# Swapping nanobody side chains against a DUF2486 protein

The target was a DUF2486 family protein from Microvirga, or possibly one domain of it. The site lay on helices bearing a mixture of nonpolar and charged side chains.

Target sequence: MNREQQAARVEKIVTTIAERAVSVPPDHRSAYIQDEVEKVRQAFLQTYEADEGLRACAMAFVDKMSGWIEARVHALETEAEAVGKTEADEGRTEPHS

Starting nanobody: DVQLVESGGGLVQPGGSLRLSCAASGFTISDYSMGWFRQAPGKEREFIGTIDRGGGSTWYAVSEKGRFTISRDNSKNTLYLQMNSLRPEDTAVYYCARLDVDEDWIFKAYWGQGTLVTVSS

Computed backbone of the complex, before any changes:
Amino acid sequence: MNREQQAARVEKIVTTIAERAVSVPPDHRSAYIQDEVEKVRQAFLQTYEADEGLRACAMAFVDKMSGWIEARVHALETEAEAVGKTEADEGRTEPHS
Amino acid sequence: DVQLVESGGGLVQPGGSLRLSCAASGFTISDYSMGWFRQAPGKEREFIGTIDRGGGSTWYAVSEKGRFTISRDNSKNTLYLQMNSLRPEDTAVYYCARLDVDEDWIFKAYWGQGTLVTVSS
């Protein structure tokens, strides 16, 4: 697997988990993300078993993975709120004093 | 700037021991996964082992199990490699590294300049 293929795979993992997590009820979302990250950790220990240098890099990625997933979930929610605010944004009630 | 400076290399007899140091600046080593690698003449860079951020967990290349120990001293922002039972095939330039994933999702290591270890009778 060359560097471009490795990068595409890693990006797809983060985006796929984030897209699924956005559909998980907010009070279960952290547990969902933690479970998915742990599955990736186990898969990468096997995938990179023969290349200990790449395995070390993969584990460093997994250590940061939940942060990237959560950032992507927030971006997806912000984008969805913006789309949903076309006409509804004008219906927002006035500031309360 | 991120800088890593290895030291402690030198000439050592087979069966001997050596402790390498890696002084880090521009970042706090306890916030990152850190690793040791080596490169023998004419060979590709080879993984030795890592310590995760927070320092709770280390793991090592199968070939190096039991001879090498990674540790760190957060008050000195310094990573260590203790090497025991050295052999001529351990002759290499030794590098410490900070292990990141960059914006393009490419796995990336930030390297020091290295320190030479020569094991010879």

No binding experiments stand behind this account: structures and outcomes alike are predictions. Residues are numbered sequentially along each chain, without an antibody numbering scheme. Each mutant was built from, and judged against, the best design so far, called the current lead.

## 1. W105I and F107Y

The predicted effect of W105I and F107Y on binding, judged against the starting design, was a reduction. These CDR3 swaps traded a broad ring for a branched side chain and added a hydroxyl to another ring. Neither design could be placed reliably on the target, so contacts offered no explanation.

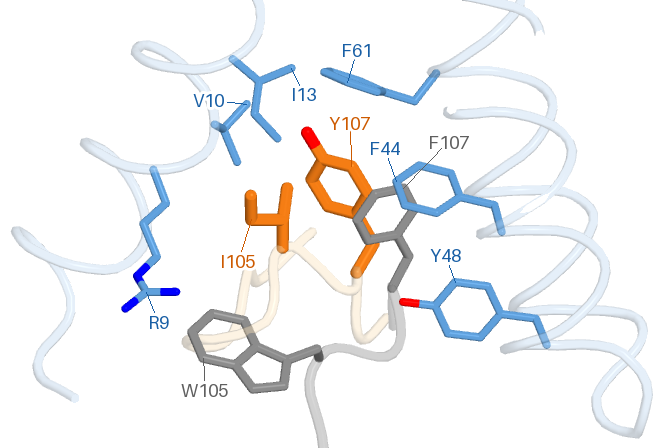
W105I and F107Y, with old side chains in gray, new ones in orange, and target residues, including Val10, Tyr48 and Phe61, in blue. Dashes in these pictures mark polar contacts in a single prediction; the text counts only contacts that most of the models share.

## 2. D52S and W105L

I'd call D52S with W105L a predicted loser for binding the target. The pair removed a negative charge from CDR2 and an aromatic ring from CDR3. With no trustworthy model of either complex, the cause remained unclear, and the starting design stayed the current lead.

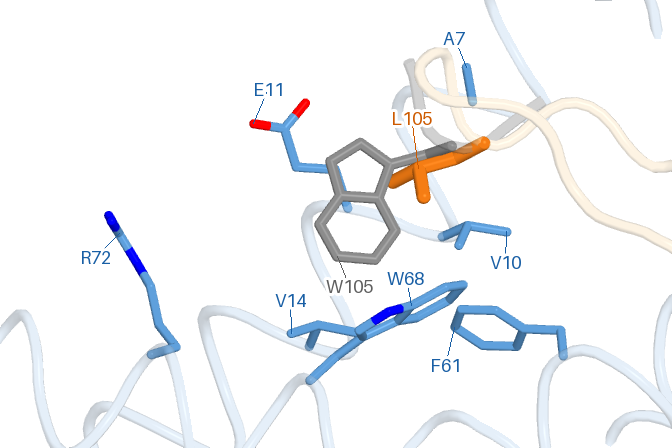
W105L with target residues including Val10, Val14 and Trp68.

## 3. R53S and A109S

With R53S and A109S in place, predicted binding rose, and the nanobody took up a well-defined position. Its Ser53, in CDR2, only grazed target Asp63, while its Ser109, in CDR3, made no lasting contact. Removing an obstructive side chain therefore seemed a likelier cause than gaining an interaction, though this mutant did not separate the swaps. Both were carried forward.

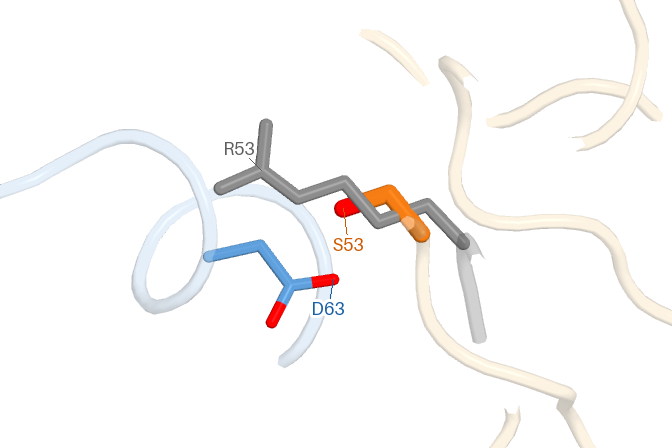
R53S with target Asp63.

## 4. V101Y and W105H

Our calculations indicated that V101Y with W105H disfavored complex formation. In the current lead's CDR3, Val101 rested against target Phe61. Trp105 lay across target Ala7, Val10, Glu11, Val14 and Trp68 and formed a backbone hydrogen bond with Gln6. The mutant had no reliable placement. Histidine probably covered this largely nonpolar patch poorly, and tyrosine may have been too bulky.

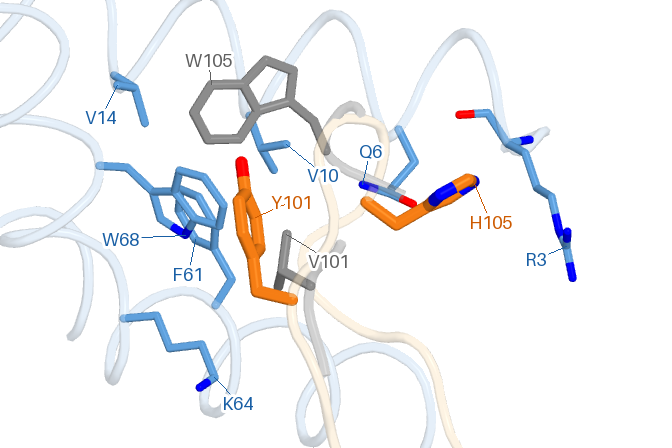
V101Y and W105H with target residues including Val10, Phe61 and Trp68.

## 5. V101I and W105I

The computed effect of V101I and W105I was a large reduction in binding. The contacts of the nanobody's Val101 and Trp105 gave way to an uncertain arrangement. Isoleucine kept both positions nonpolar, which suggested that size and shape mattered as well as hydrophobicity.

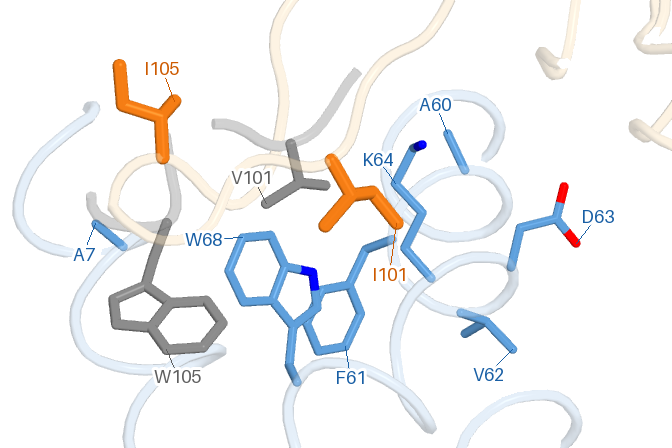
V101I and W105I with target residues including Ala7, Phe61 and Trp68.

## 6. S33F and D52K

I'd call S33F with D52K a predicted winner. In CDR1, Ser33 had touched target Ala60 and hydrogen-bonded to Asp63, whereas Phe33 leaned on Met59, Ala60 and Asp63. The nanobody's Asp52 had held a negative charge near that same aspartate, and Lys52 turned the likely repulsion into a salt bridge.

Elsewhere, nanobody Leu99 reached target Cys57, nanobody Phe107 reached target Tyr48, and nanobody Asp100 formed a salt bridge with target Lys64. Either swap could have helped, and both entered the current lead.

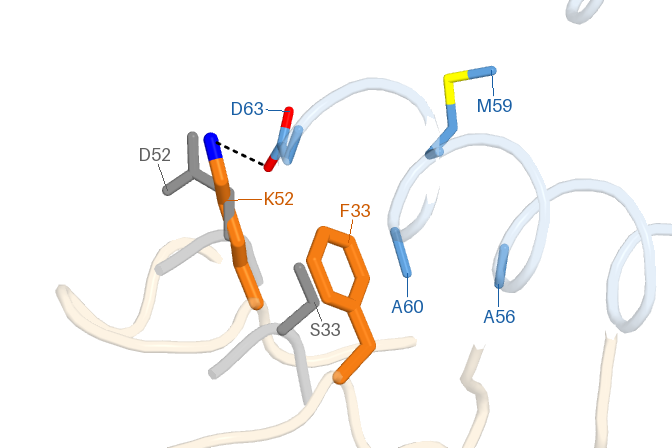
S33F and D52K with target Ala56, Met59, Ala60 and Asp63.

## 7. T50Q and S53R

With T50Q and S53R in place, modelled binding fell sharply, and the complex became ill-defined. In the current lead's CDR2, Thr50 only brushed target Ala56 and Ser53 had no steady partner. With so little contact to lose, the trouble probably lay in accommodating one or both longer side chains.

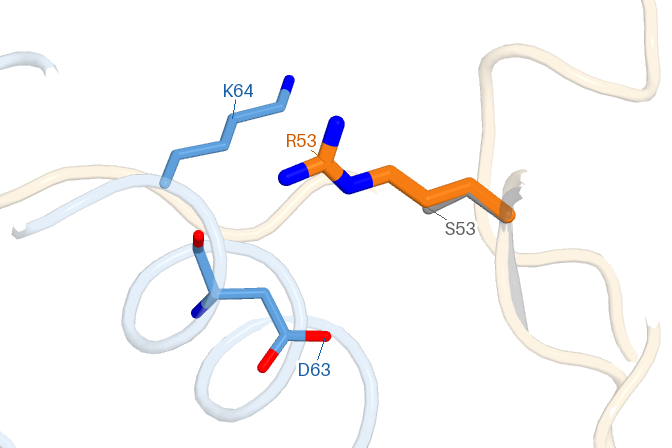
S53R with target Asp63 and Lys64.

## 8. F33S and S53R

Our calculations indicated that F33S with S53R strongly disfavored complex formation. The nanobody gave up the ring that had covered target Met59, Ala60 and Asp63, and it no longer docked convincingly. However, this mutant shared Arg53 with the previous one, so the lost ring was not necessarily responsible.

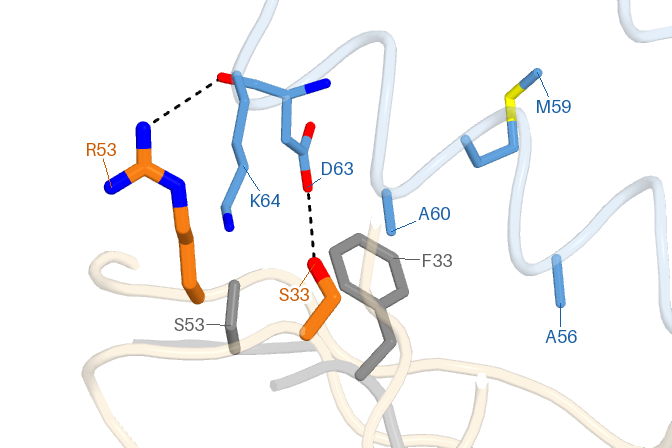
F33S and S53R with target residues including Met59, Ala60 and Asp63.

## 9. L99A and I106F

Judged against the current lead, the predicted effect of L99A and I106F was a steep drop in binding. In CDR3, Leu99 had sat against target Ala56 and Cys57, and Ile106 against target Arg3. Alanine may have left a gap, or phenylalanine may have crowded its neighbors, but the mutant's placement was too uncertain to tell.

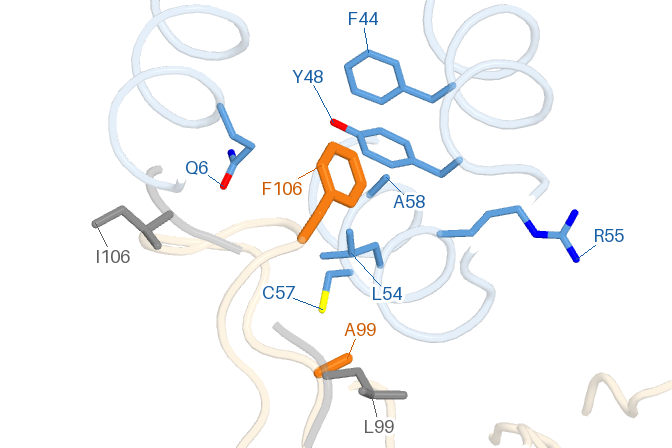
L99A and I106F with target residues including Gln6, Tyr48 and Cys57.

## 10. S53R

I'd call S53R alone a heavy loser for predicted binding. The nanobody's Ser53 had no persistent target contact, yet arginine there left no credible complex. This swap was thus sufficient to account for mutants 7 and 8, and its reverse probably drove the gain in mutant 3. Bulk or positive charge may have been at fault, but the contacts did not show which.

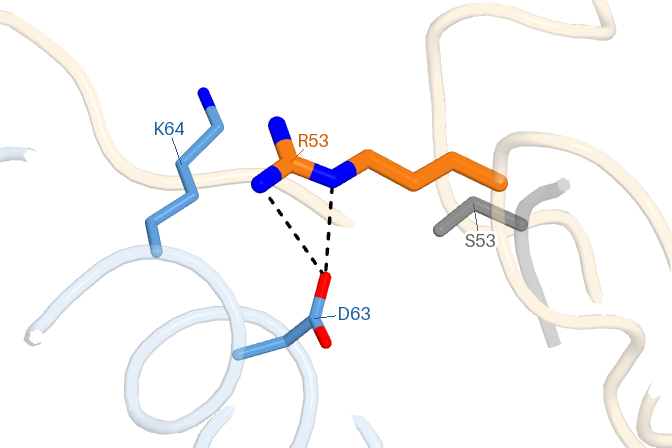
S53R with target Asp63 and Lys64.

## 11. V101N and F107W

With V101N and F107W in place, expected binding fell steeply, and no dependable arrangement emerged. Nanobody Val101 had touched target Phe61 and Trp68. Nanobody Phe107 had nestled among target Gln6, Val10, Tyr48, Leu54, Cys57, Ala58 and Phe61, with a backbone hydrogen bond to Gln6. Asparagine was plausibly too polar for the first position, and tryptophan too large for the second.

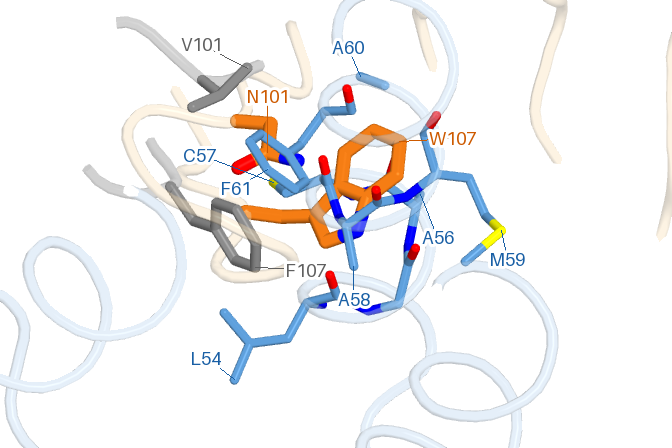
V101N and F107W with target residues including Leu54, Cys57 and Phe61.

## 12. F33S and T50Q

Our calculations indicated that F33S with T50Q strongly favored complex formation. Where nanobody Thr50 had scarcely reached target Ala56, Gln50 pressed against it and hydrogen-bonded to its backbone. Nanobody Ser33 kept only the contact with target Ala60.

Framework residues also joined in: Phe37 touched target Glu52, and Phe47 formed a backbone hydrogen bond with it. Nanobody Lys52 settled against target Asp63, while the salt bridge from nanobody Asp100 to target Lys64 disappeared. Glutamine's reach and serine's small size may together have allowed a better fit. Both swaps, previously seen only alongside Arg53, were carried forward.

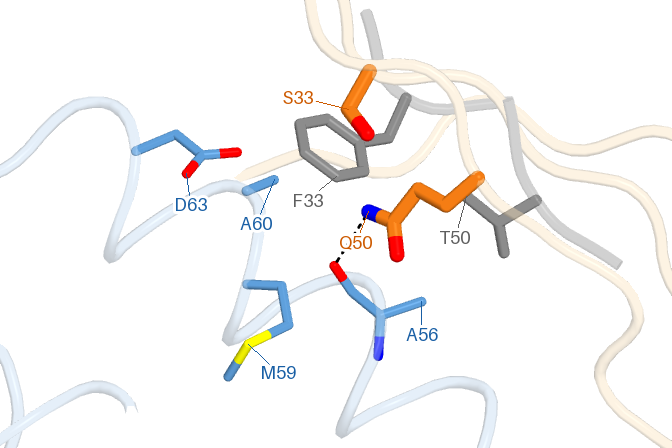
F33S and T50Q with target Ala56, Met59, Ala60 and Asp63.

## 13. Q50L and W105Y

The modelled effect of Q50L and W105Y was a large loss of binding, with no clear docking position. Leucine's side chain could not reproduce the hydrogen bond from nanobody Gln50 to target Ala56. Tyrosine offered less surface than nanobody Trp105, whose patch now included target Phe61. Either loss could have been responsible.

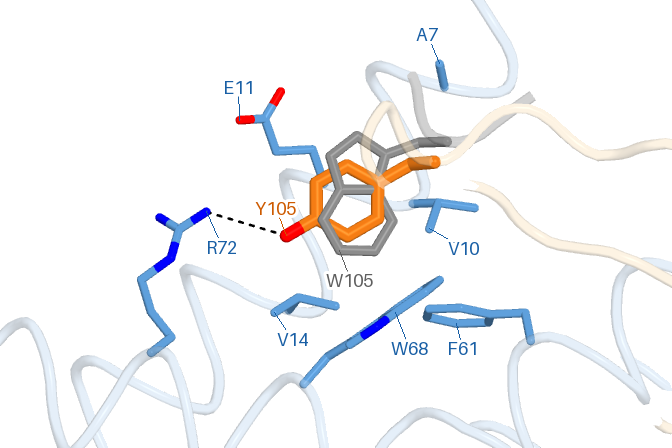
W105Y with target residues including Val10, Val14, Phe61 and Trp68.

## 14. W105L and F107Y

I'd call W105L with F107Y a predicted loser by a wide margin. Both original CDR3 rings had contacted target Val10 and Phe61, and the mutant could not be positioned with confidence. Leucine probably covered too little surface, while tyrosine may have pushed a hydroxyl into mostly nonpolar surroundings.

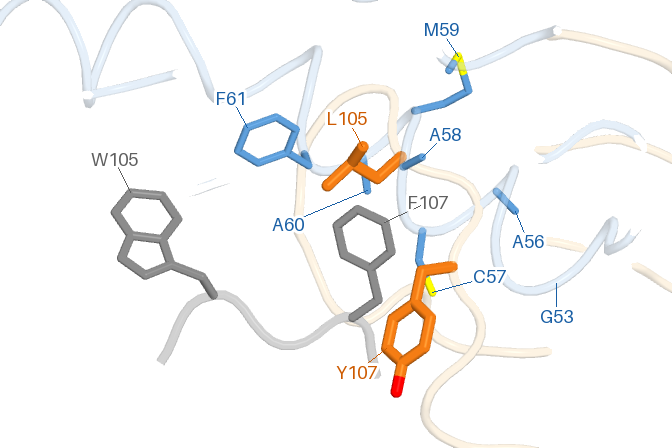
W105L and F107Y with target residues including Cys57, Ala58 and Phe61.

## 15. K52G

With K52G in place, predicted binding rose. Nanobody Lys52 had formed a salt bridge with target Asp63 but also lay near the positive charge of target Arg41. Gly52 only skimmed Asp63. Relief from repulsion or crowding apparently outweighed the lost bridge, and this mutant became the current lead.

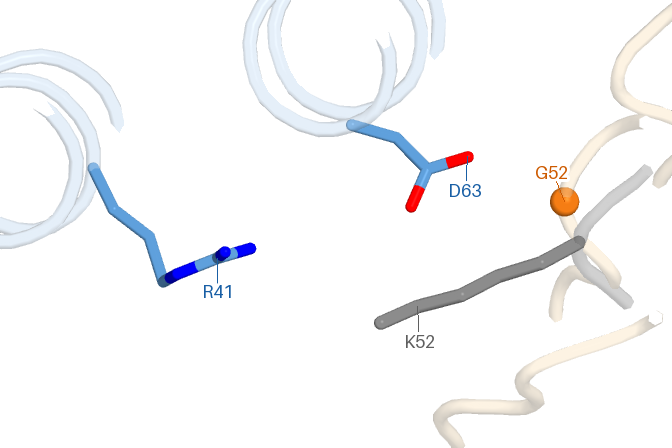
K52G with target Arg41 and Asp63.

## 16. Q50T and F107Y

Our calculations indicated that Q50T with F107Y greatly disfavored complex formation, leaving the nanobody's position unresolved. Threonine was probably too short to keep the hydrogen bond to target Ala56. Tyrosine's hydroxyl may also have fitted poorly where nanobody Phe107 had met target Leu54, Cys57 and Ala58. Neither swap was kept.

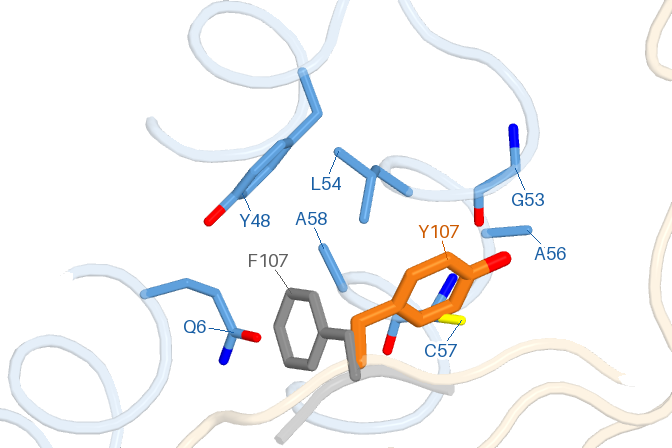
F107Y with target residues including Tyr48, Leu54, Cys57 and Ala58.

## What this target wants from a binder

Mutant 15 was the best design overall, with far better predicted binding than the start, from which it differed by T50Q, D52G, R53S and A109S.

Final nanobody: DVQLVESGGGLVQPGGSLRLSCAASGFTISDYSMGWFRQAPGKEREFIGQIGSGGGSTWYAVSEKGRFTISRDNSKNTLYLQMNSLRPEDTAVYYCARLDVDEDWIFKSYWGQGTLVTVSS

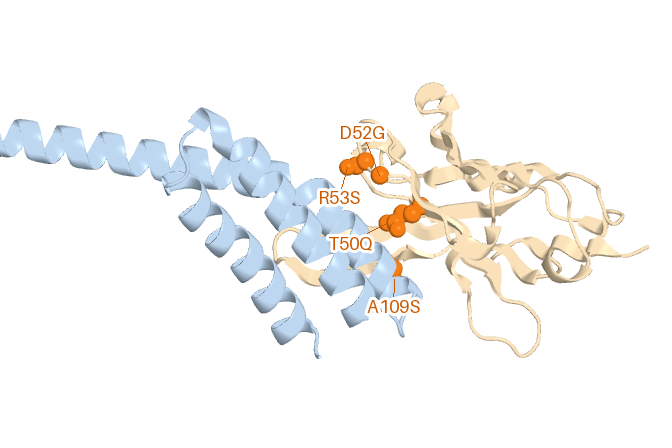
The whole final complex, with the target in pale blue, the nanobody in pale orange, and side chains that differ from the start as orange spheres.

The predictions favored a nonpolar CDR3 core, with Trp105 spread over target Val10, Val14 and Trp68, and Phe107 tucked among target Tyr48, Leu54 and Phe61. Nanobody Leu99 and Val101 supported these rings. Every mutant altering those four positions fared worse, although each carried two swaps.

Around that core, the predictions favored glutamine at nanobody position 50, reaching the backbone of target Ala56, together with serine at 33 and small, uncharged residues at 52 and 53. Nanobody Phe37 and Phe47 extended the interface to target Glu52, and nanobody Trp59 to target Met59 and Asp63, though none was varied. The clearest thing to avoid was arginine at nanobody position 53. Charge at 52 also appeared unhelpful, since even a lysine that formed a salt bridge ranked below glycine.